# Mutational analysis of a minibinder for CotE

The target was outer spore coat protein CotE.

Target sequence: MSLDKDLQCREIYTKAVCGKGRKFSQVTNTVTPPHAPTSILGAWIINNQYDAVKSGESVEVVGTYDINIWYSYDRNTKTDVAKETISYVEAVPLHYLDKKHKSSTAEVSAVATQEPNCVEANISSHGDSVVIRVEREFKVEMIAETKVCVVVCANGCDDDDDKHVDFDHEGDGDFEDLDPDLLDDELN

Starting minibinder sequence: GYRVFKFKESEKLLDLIIEEITKEYPKLVEQWKKGEITEEELLQIINKKMKEEIKRYEELQKQ

Computed backbone of the complex, before any changes:
Amino acid sequence: MSLDKDLQCREIYTKAVCGKGRKFSQVTNTVTPPHAPTSILGAWIINNQYDAVKSGESVEVVGTYDINIWYSYDRNTKTDVAKETISYVEAVPLHYLDKKHKSSTAEVSAVATQEPNCVEANISSHGDSVVIRVEREFKVEMIAETKVCVVVCANGCDDDDDKHVDFDHEGDGDFEDLDPDLLDDELN
Amino acid sequence: GYRVFKFKESEKLLDLIIEEITKEYPKLVEQWKKGEITEEELLQIINKKMKEEIKRYEELQKQ
Repeated sequence: MSLDKDLQCREIYTKAVCGKGRKFSQVTNTVTPPHAPTSILGAWIINNQYDAVKSGESVEVVGTYDINIWYSYDRNTKTDVAKETISYVEAVPLHYLDKKHKSSTAEVSAVATQEPNCVEANISSHGDSVVIRVEREFKVEMIAETKVCVVVCANGCDDDDDKHVDFDHEGDGDFEDLDPDLLDDELN
Repeated sequence: GYRVFKFKESEKLLDLIIEEITKEYPKLVEQWKKGEITEEELLQIINKKMKEEIKRYEELQKQ
């Protein structure tokens, strides 16, 4: 029986998500405060700003953030905040969903699924600086022009009755053409 | 030890909050020196105060 072989598949030209990636990272940085710290009171990151650049098989997330380290000094008698802008590059590999995309039309994007955050801050062994550990996670996408295969309605979209196939309709041959071999499957 | 704040705050807001907490800091240091609190408790109190002040300012911004 060849009725399923008659499914109406067509290639359409569209802009589509052709690649995705996701990466969690832990990195360290060193900050030198104006005063030799006695204790670390807190550390936090603000003003994360980033953009995405396609680089070979990856999306590079290029960004900056401001680390703030609240610390005591002078034998714990005084406090201050050390502030520093840190630049970073995070390479997130792409897993291609469509390798036939038109690469000249590729546009990449990134979203922080976990904004850079400071999870650890310790005074260095020399006592003059603070070593921070930063966690972050980015999800990236590549959108490009490509051709995708779709199943089309036999009668198009010209009539709402054609779009809304009712199982009660006896004369809806389009539904039969789609159904015979392989249906919804798992239920049968 | 260290304390890590996981807040997304403007620099101006954090500066104001830290200034307020810094006014209280000498009293906490005296309690620590007297043995009334440990160094860990000192840091926890400061972290708690920071979180409370951020929450207070966030509520004021909604008004």

Every structure and every effect on binding described here comes from computation rather than experiment.

## 1. Glutamate 39 to glycine

Changing glutamate 39 to glycine in the binder's second helix was predicted to be deleterious. Glu39 had only grazed target Ser39 and Asn76, yet the mutant could not be placed reliably on CotE. Glycine's flexibility may have weakened the helix.

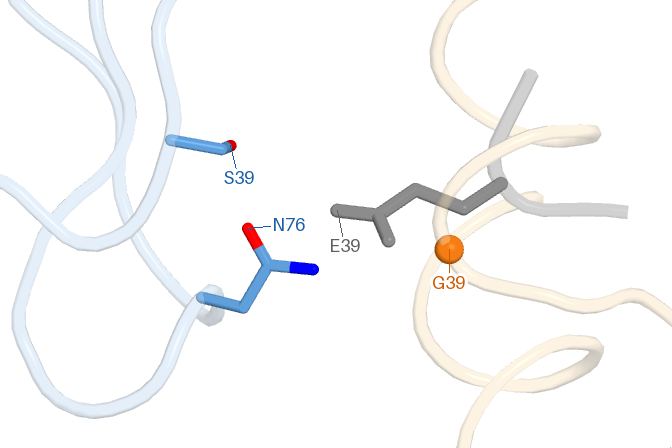
Glutamate 39 to glycine near target Ser39 and Asn76, with the old side chain in gray, the new residue in orange and target residues in blue. Dashes in these pictures mark polar contacts in a single prediction; the text counts only contacts that most of the models share.

## 2. Glutamate 39 to isoleucine

The mutation of glutamate 39 to isoleucine also ranked lower than the starting design, again with an uncertain binding mode. Neither glycine nor isoleucine offers a polar side chain to target Ser39 and Asn76, suggesting that the carboxylate mattered despite its marginal contacts.

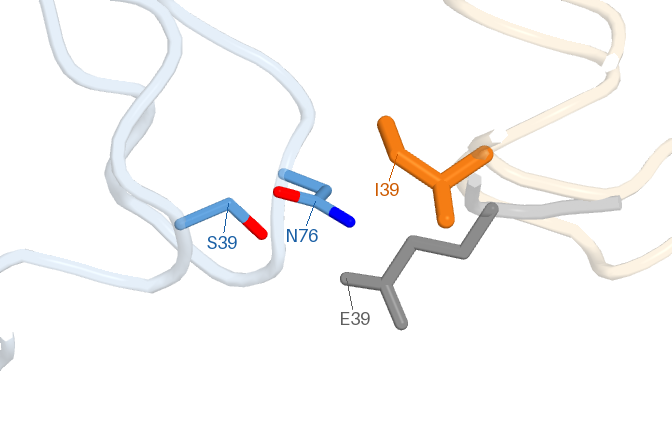
Glutamate 39 to isoleucine, overlaid on the earlier pose, near target Ser39 and Asn76.

## 3. Tyrosine 25 to glycine

Computed binding went down on changing tyrosine 25 to glycine in the first helix. Tyr25 had rested against target Asn76 and Thr79 and hydrogen-bonded to the Asn76 backbone. Glycine can reproduce neither side-chain interaction, which probably explains why no dependable complex emerged.

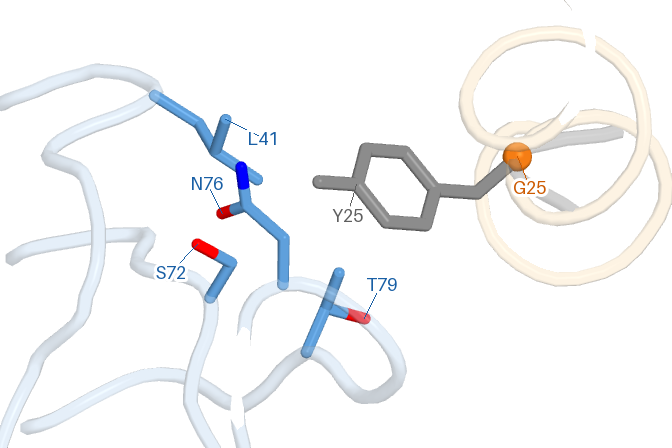
Tyrosine 25 to glycine, overlaid on the earlier pose, with target Leu41, Ser72, Asn76 and Thr79.

## 4. Isoleucine 46 to asparagine

Mutating isoleucine 46 to asparagine in the second helix was predicted to be neutral. The binder shifted, but Asn46 lay against target Trp70 as isoleucine had, so this contact apparently tolerated a polar side chain. The starting design remained the current lead.

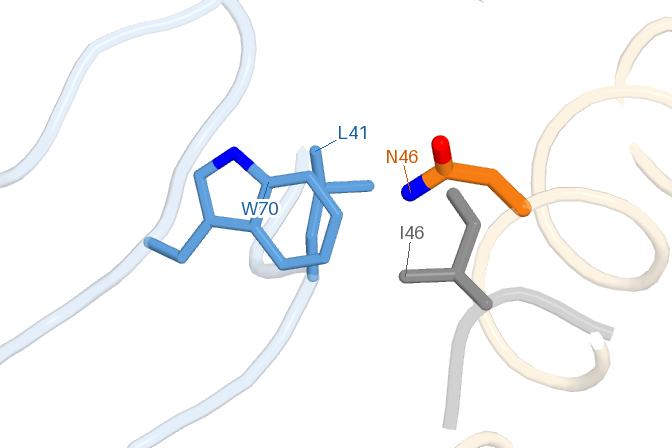
Isoleucine 46 to asparagine beside target Leu41 and Trp70.

## 5. Lysine 6 to serine

Changing lysine 6 to serine in the binder's N-terminal loop gave a predicted gain. Lysine had brushed target Asn117, whereas serine lightly touched target Asn47 and Asn48 in a shifted pose. Binder Val4 lost contact with target Val119, and binder Phe5 with target Gly42. These contacts do not readily explain the gain. The mutant became the current lead.

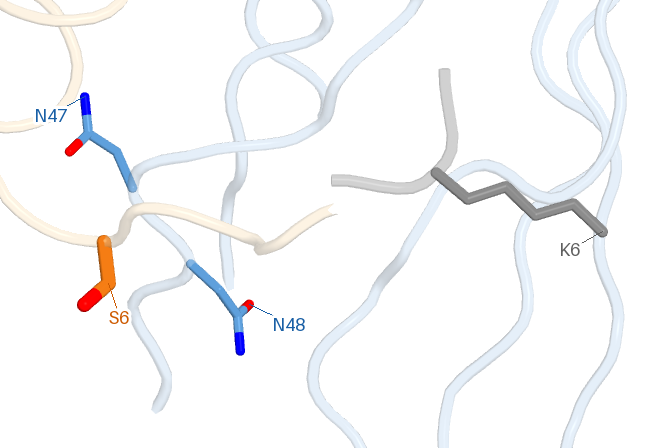
Lysine 6 to serine near target Asn47 and Asn48, with the old binder overlaid on the new pose.

## 6. Tyrosine 25 to glutamine

In the Ser6 background, mutating tyrosine 25 to glutamine caused a large predicted loss. Tyrosine had engaged target Asn76 and Thr79, while the mutant's placement was uncertain. Glutamine can donate hydrogen bonds, so the site probably also needed the reach and flat surface of the aromatic ring.

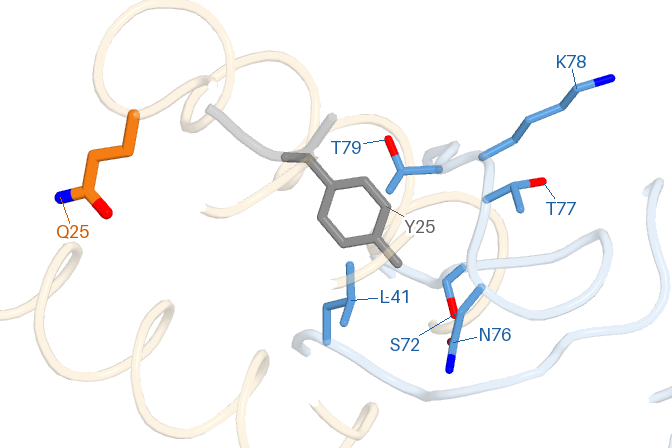
Tyrosine 25 to glutamine, overlaid on the earlier pose, with target residues including Leu41, Asn76 and Thr79.

## 7. Isoleucine 21 to phenylalanine

Computed binding went down sharply when the first helix was changed from isoleucine 21 to phenylalanine. Ile21 had sat against target Trp70. The larger, rigid ring may not have fitted there, although no reliable model of the complex was available to confirm this.

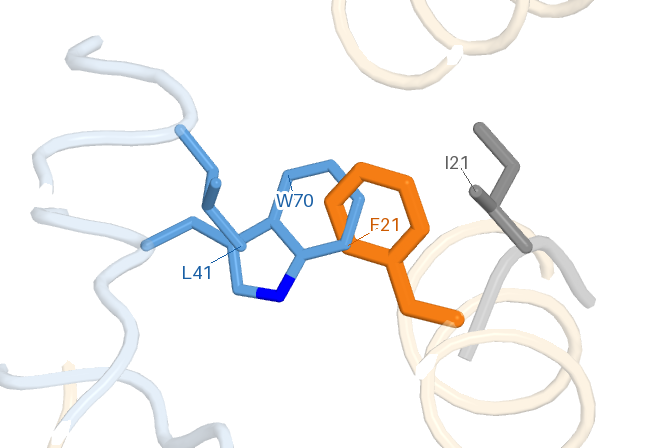
Isoleucine 21 to phenylalanine, overlaid on the earlier pose, beside target Leu41 and Trp70.

## 8. Valine 29 to methionine

The mutation of valine 29 to methionine, later in the same helix, was predicted to be severely damaging. Val29 had contacted Thr77 in a target loop, and the mutant found no well-defined position. A long, flexible side chain may have been a poor substitute for compact valine.

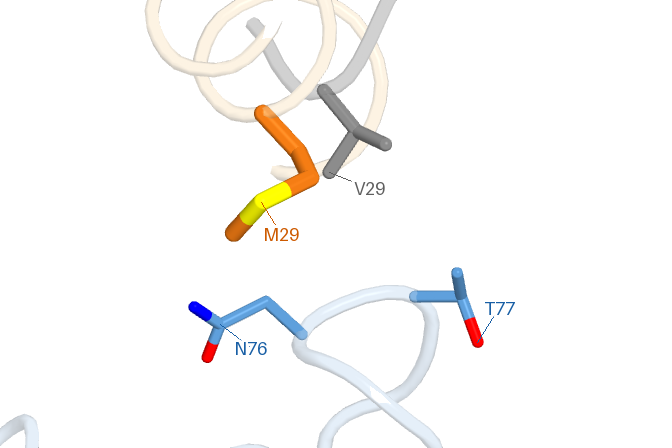
Valine 29 to methionine near target Asn76 and Thr77.

## 9. Isoleucine 18 to methionine

Changing isoleucine 18 to methionine in the first helix gave a mutant that ranked lower than the current lead. Ile18 had covered a hydrophobic patch formed by target Trp44, Trp70 and Val81. Methionine is also nonpolar, yet it left the binding mode unresolved, suggesting that shape mattered as well.

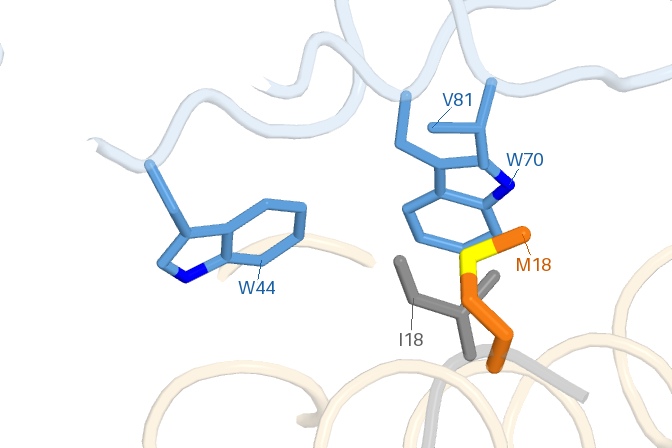
Isoleucine 18 to methionine with target Trp44, Trp70 and Val81.

## 10. Arginine 3 to glycine and isoleucine 18 to valine

Together, arginine 3 to glycine and isoleucine 18 to valine were predicted to be beneficial. In the binder's loop, Arg3 had only skimmed target Trp44, whereas Gly3 formed a main-chain hydrogen bond with the backbone of target Ala43. Glycine's conformational freedom may have helped the loop meet that strand. Binder Val18, β-branched like isoleucine, kept the contacts with target Trp44 and Trp70 but no longer reached Val81.

Neither mutation was tested alone, so the gain cannot be assigned to either. Both joined Ser6 in the current lead.

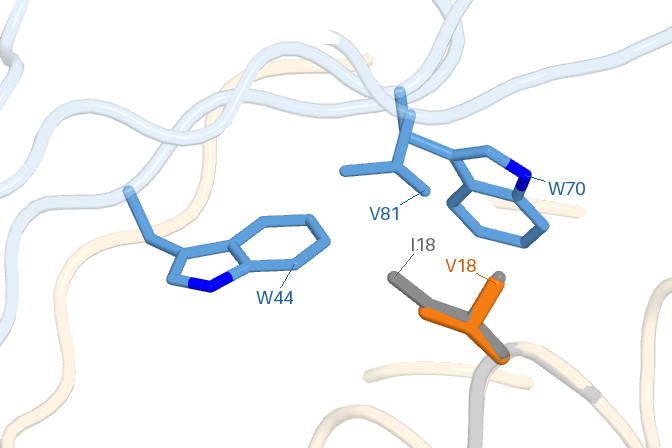
Isoleucine 18 to valine with target Trp44, Trp70 and Val81.

## 11. Valine 4 to lysine

A predicted loss followed the loop mutation of valine 4 to lysine. Valine had lain along the target strand from Cys118 to Ala121, but lysine touched only Val119. A new contact between binder Tyr2 and target Ile40 evidently did not compensate. The strand seemed better served by a short, nonpolar side chain.

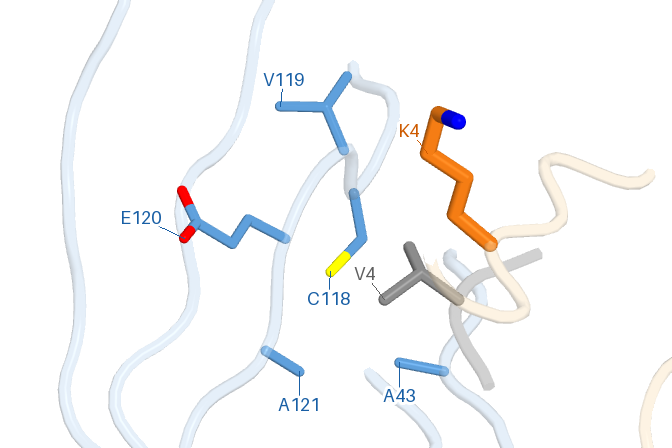
Valine 4 to lysine beside target Ala43 and Cys118 through Ala121.

## 12. Tyrosine 25 to glutamine

Repeated with Gly3 and Val18 present, tyrosine 25 to glutamine again ranked far lower. Here tyrosine had nestled against target Leu41, Asn76 and Thr79 while hydrogen-bonding to the Asn76 backbone. The mutant had no trustworthy pose, so the dependence on tyrosine appeared to persist across backgrounds.

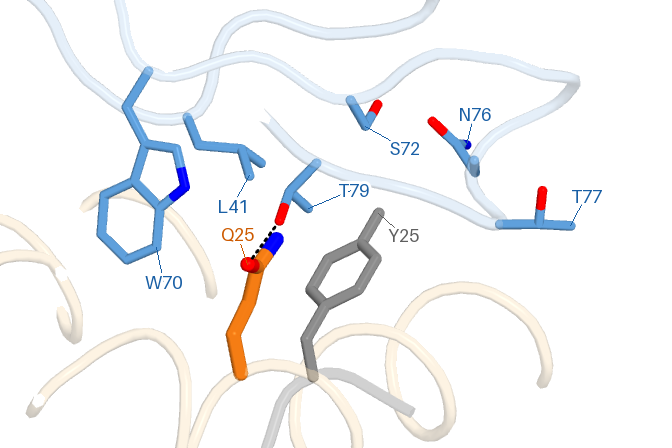
Tyrosine 25 to glutamine, overlaid on the earlier pose, with target residues including Leu41, Trp70, Asn76 and Thr79.

## 13. Glutamate 9 to leucine

Computed binding went up greatly on changing glutamate 9 to leucine in the loop. Glu9 had scarcely reached target Ile46, and Leu9 made no consistent contact with CotE. Elsewhere, binder Phe7 gained contact with target Ile46, while binder Leu14 lost contact with target Trp44. The effect was probably indirect, perhaps through loop reorganization or removal of a charge near a hydrophobic surface. Leu9 was carried forward.

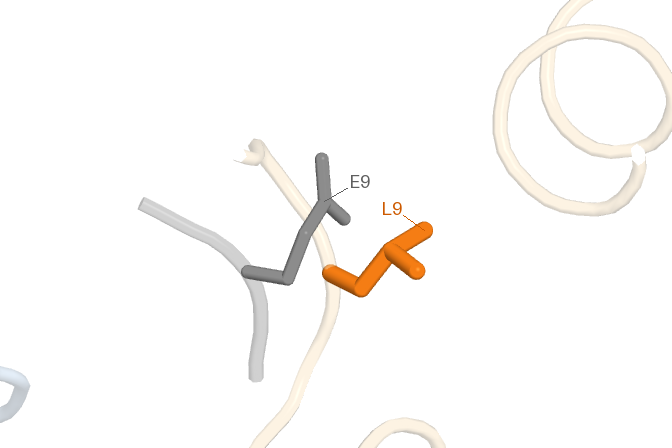
Glutamate 9 to leucine, with no target residue close enough to be drawn.

## 14. Phenylalanine 7 to arginine

Mutating phenylalanine 7 to arginine in the same loop was predicted to be strongly deleterious. The ring had rested on target Trp44 and Ile46. Arginine instead lay against target Glu115 and hydrogen-bonded to its backbone, while binder Leu14 regained contact with target Trp44. These interactions were apparently a poor exchange for nonpolar packing at position 7.

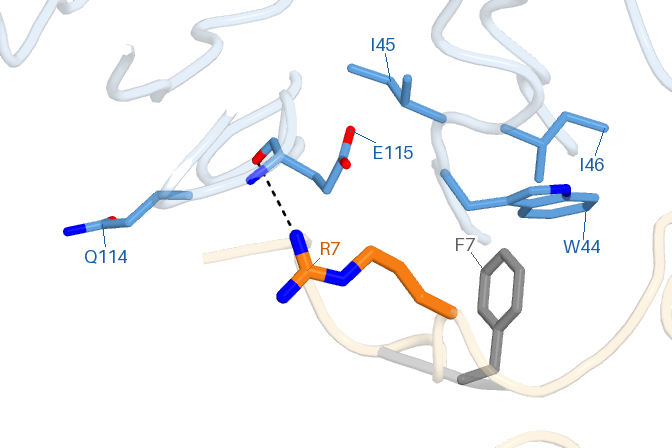
Phenylalanine 7 to arginine with target residues including Trp44, Ile46 and Glu115.

## 15. Phenylalanine 7 to proline

Mutating phenylalanine 7 to proline was predicted to be advantageous. Pro7 kept the contact with target Trp44 but not Ile46, and binder Glu11 came close to the like-charged target Asp66. The contacts alone do not explain the gain, but proline may have stiffened the loop while preserving the nonpolar packing that arginine abandoned. This mutant became the current lead.

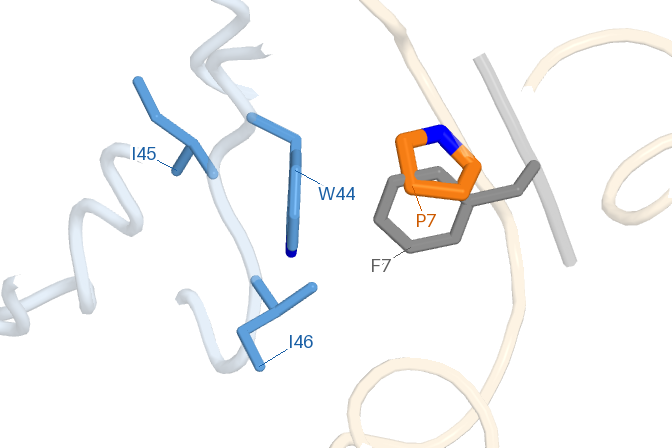
Phenylalanine 7 to proline beside target Trp44, Ile45 and Ile46.

## The final design

The best design was mutant 15, which combined Gly3, Ser6, Pro7, Leu9 and Val18. It ranked far higher in computed binding than the starting design, and its interface was predicted with confidence.

Final sequence: GYGVFSPKLSEKLLDLIVEEITKEYPKLVEQWKKGEITEEELLQIINKKMKEEIKRYEELQKQ

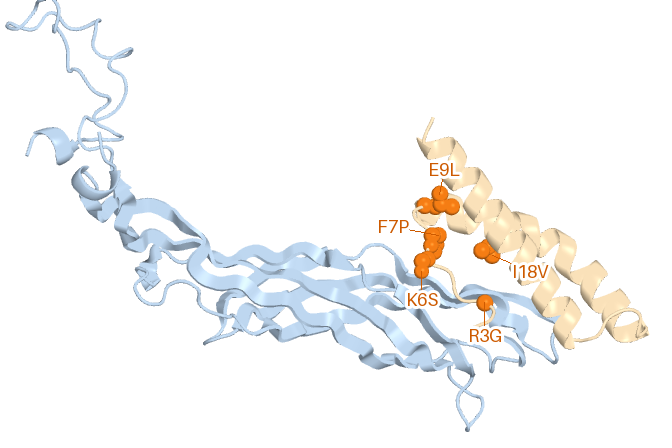
The final complex, with CotE in pale blue, the binder in pale orange and side chains that differ from the start as orange spheres.

## What the predictions favor in a CotE binder

The predictions favored nonpolar coverage of target Trp44 and Trp70, supplied by binder Phe5, Pro7, Val18, Ile21, Ile46 and Met50. Compact, branched side chains suited positions 18 and 21, whereas position 46 tolerated asparagine. In the binder's loop, Gly3 and Phe5 paired through their backbones with target Ala43, and a short, nonpolar Val4 suited the strand around target Val119. Serine at position 6 and leucine at position 9 were preferred despite making little direct contact.

Around target Asn76, the models favored the ring and hydroxyl of binder Tyr25, accompanied by Trp32 and a polar Glu39, which in the final complex hydrogen-bonded to target Ser39 and Asn76. Binder Glu11 and Asp15 formed salt bridges with target Lys83, although neither position was varied.

On these predictions, the binder substitutions to avoid are longer or bulkier side chains at positions 18, 21 and 29, positive charges at positions 4 and 7, and replacements that sacrifice the ring of Tyr25 or the carboxylate of Glu39.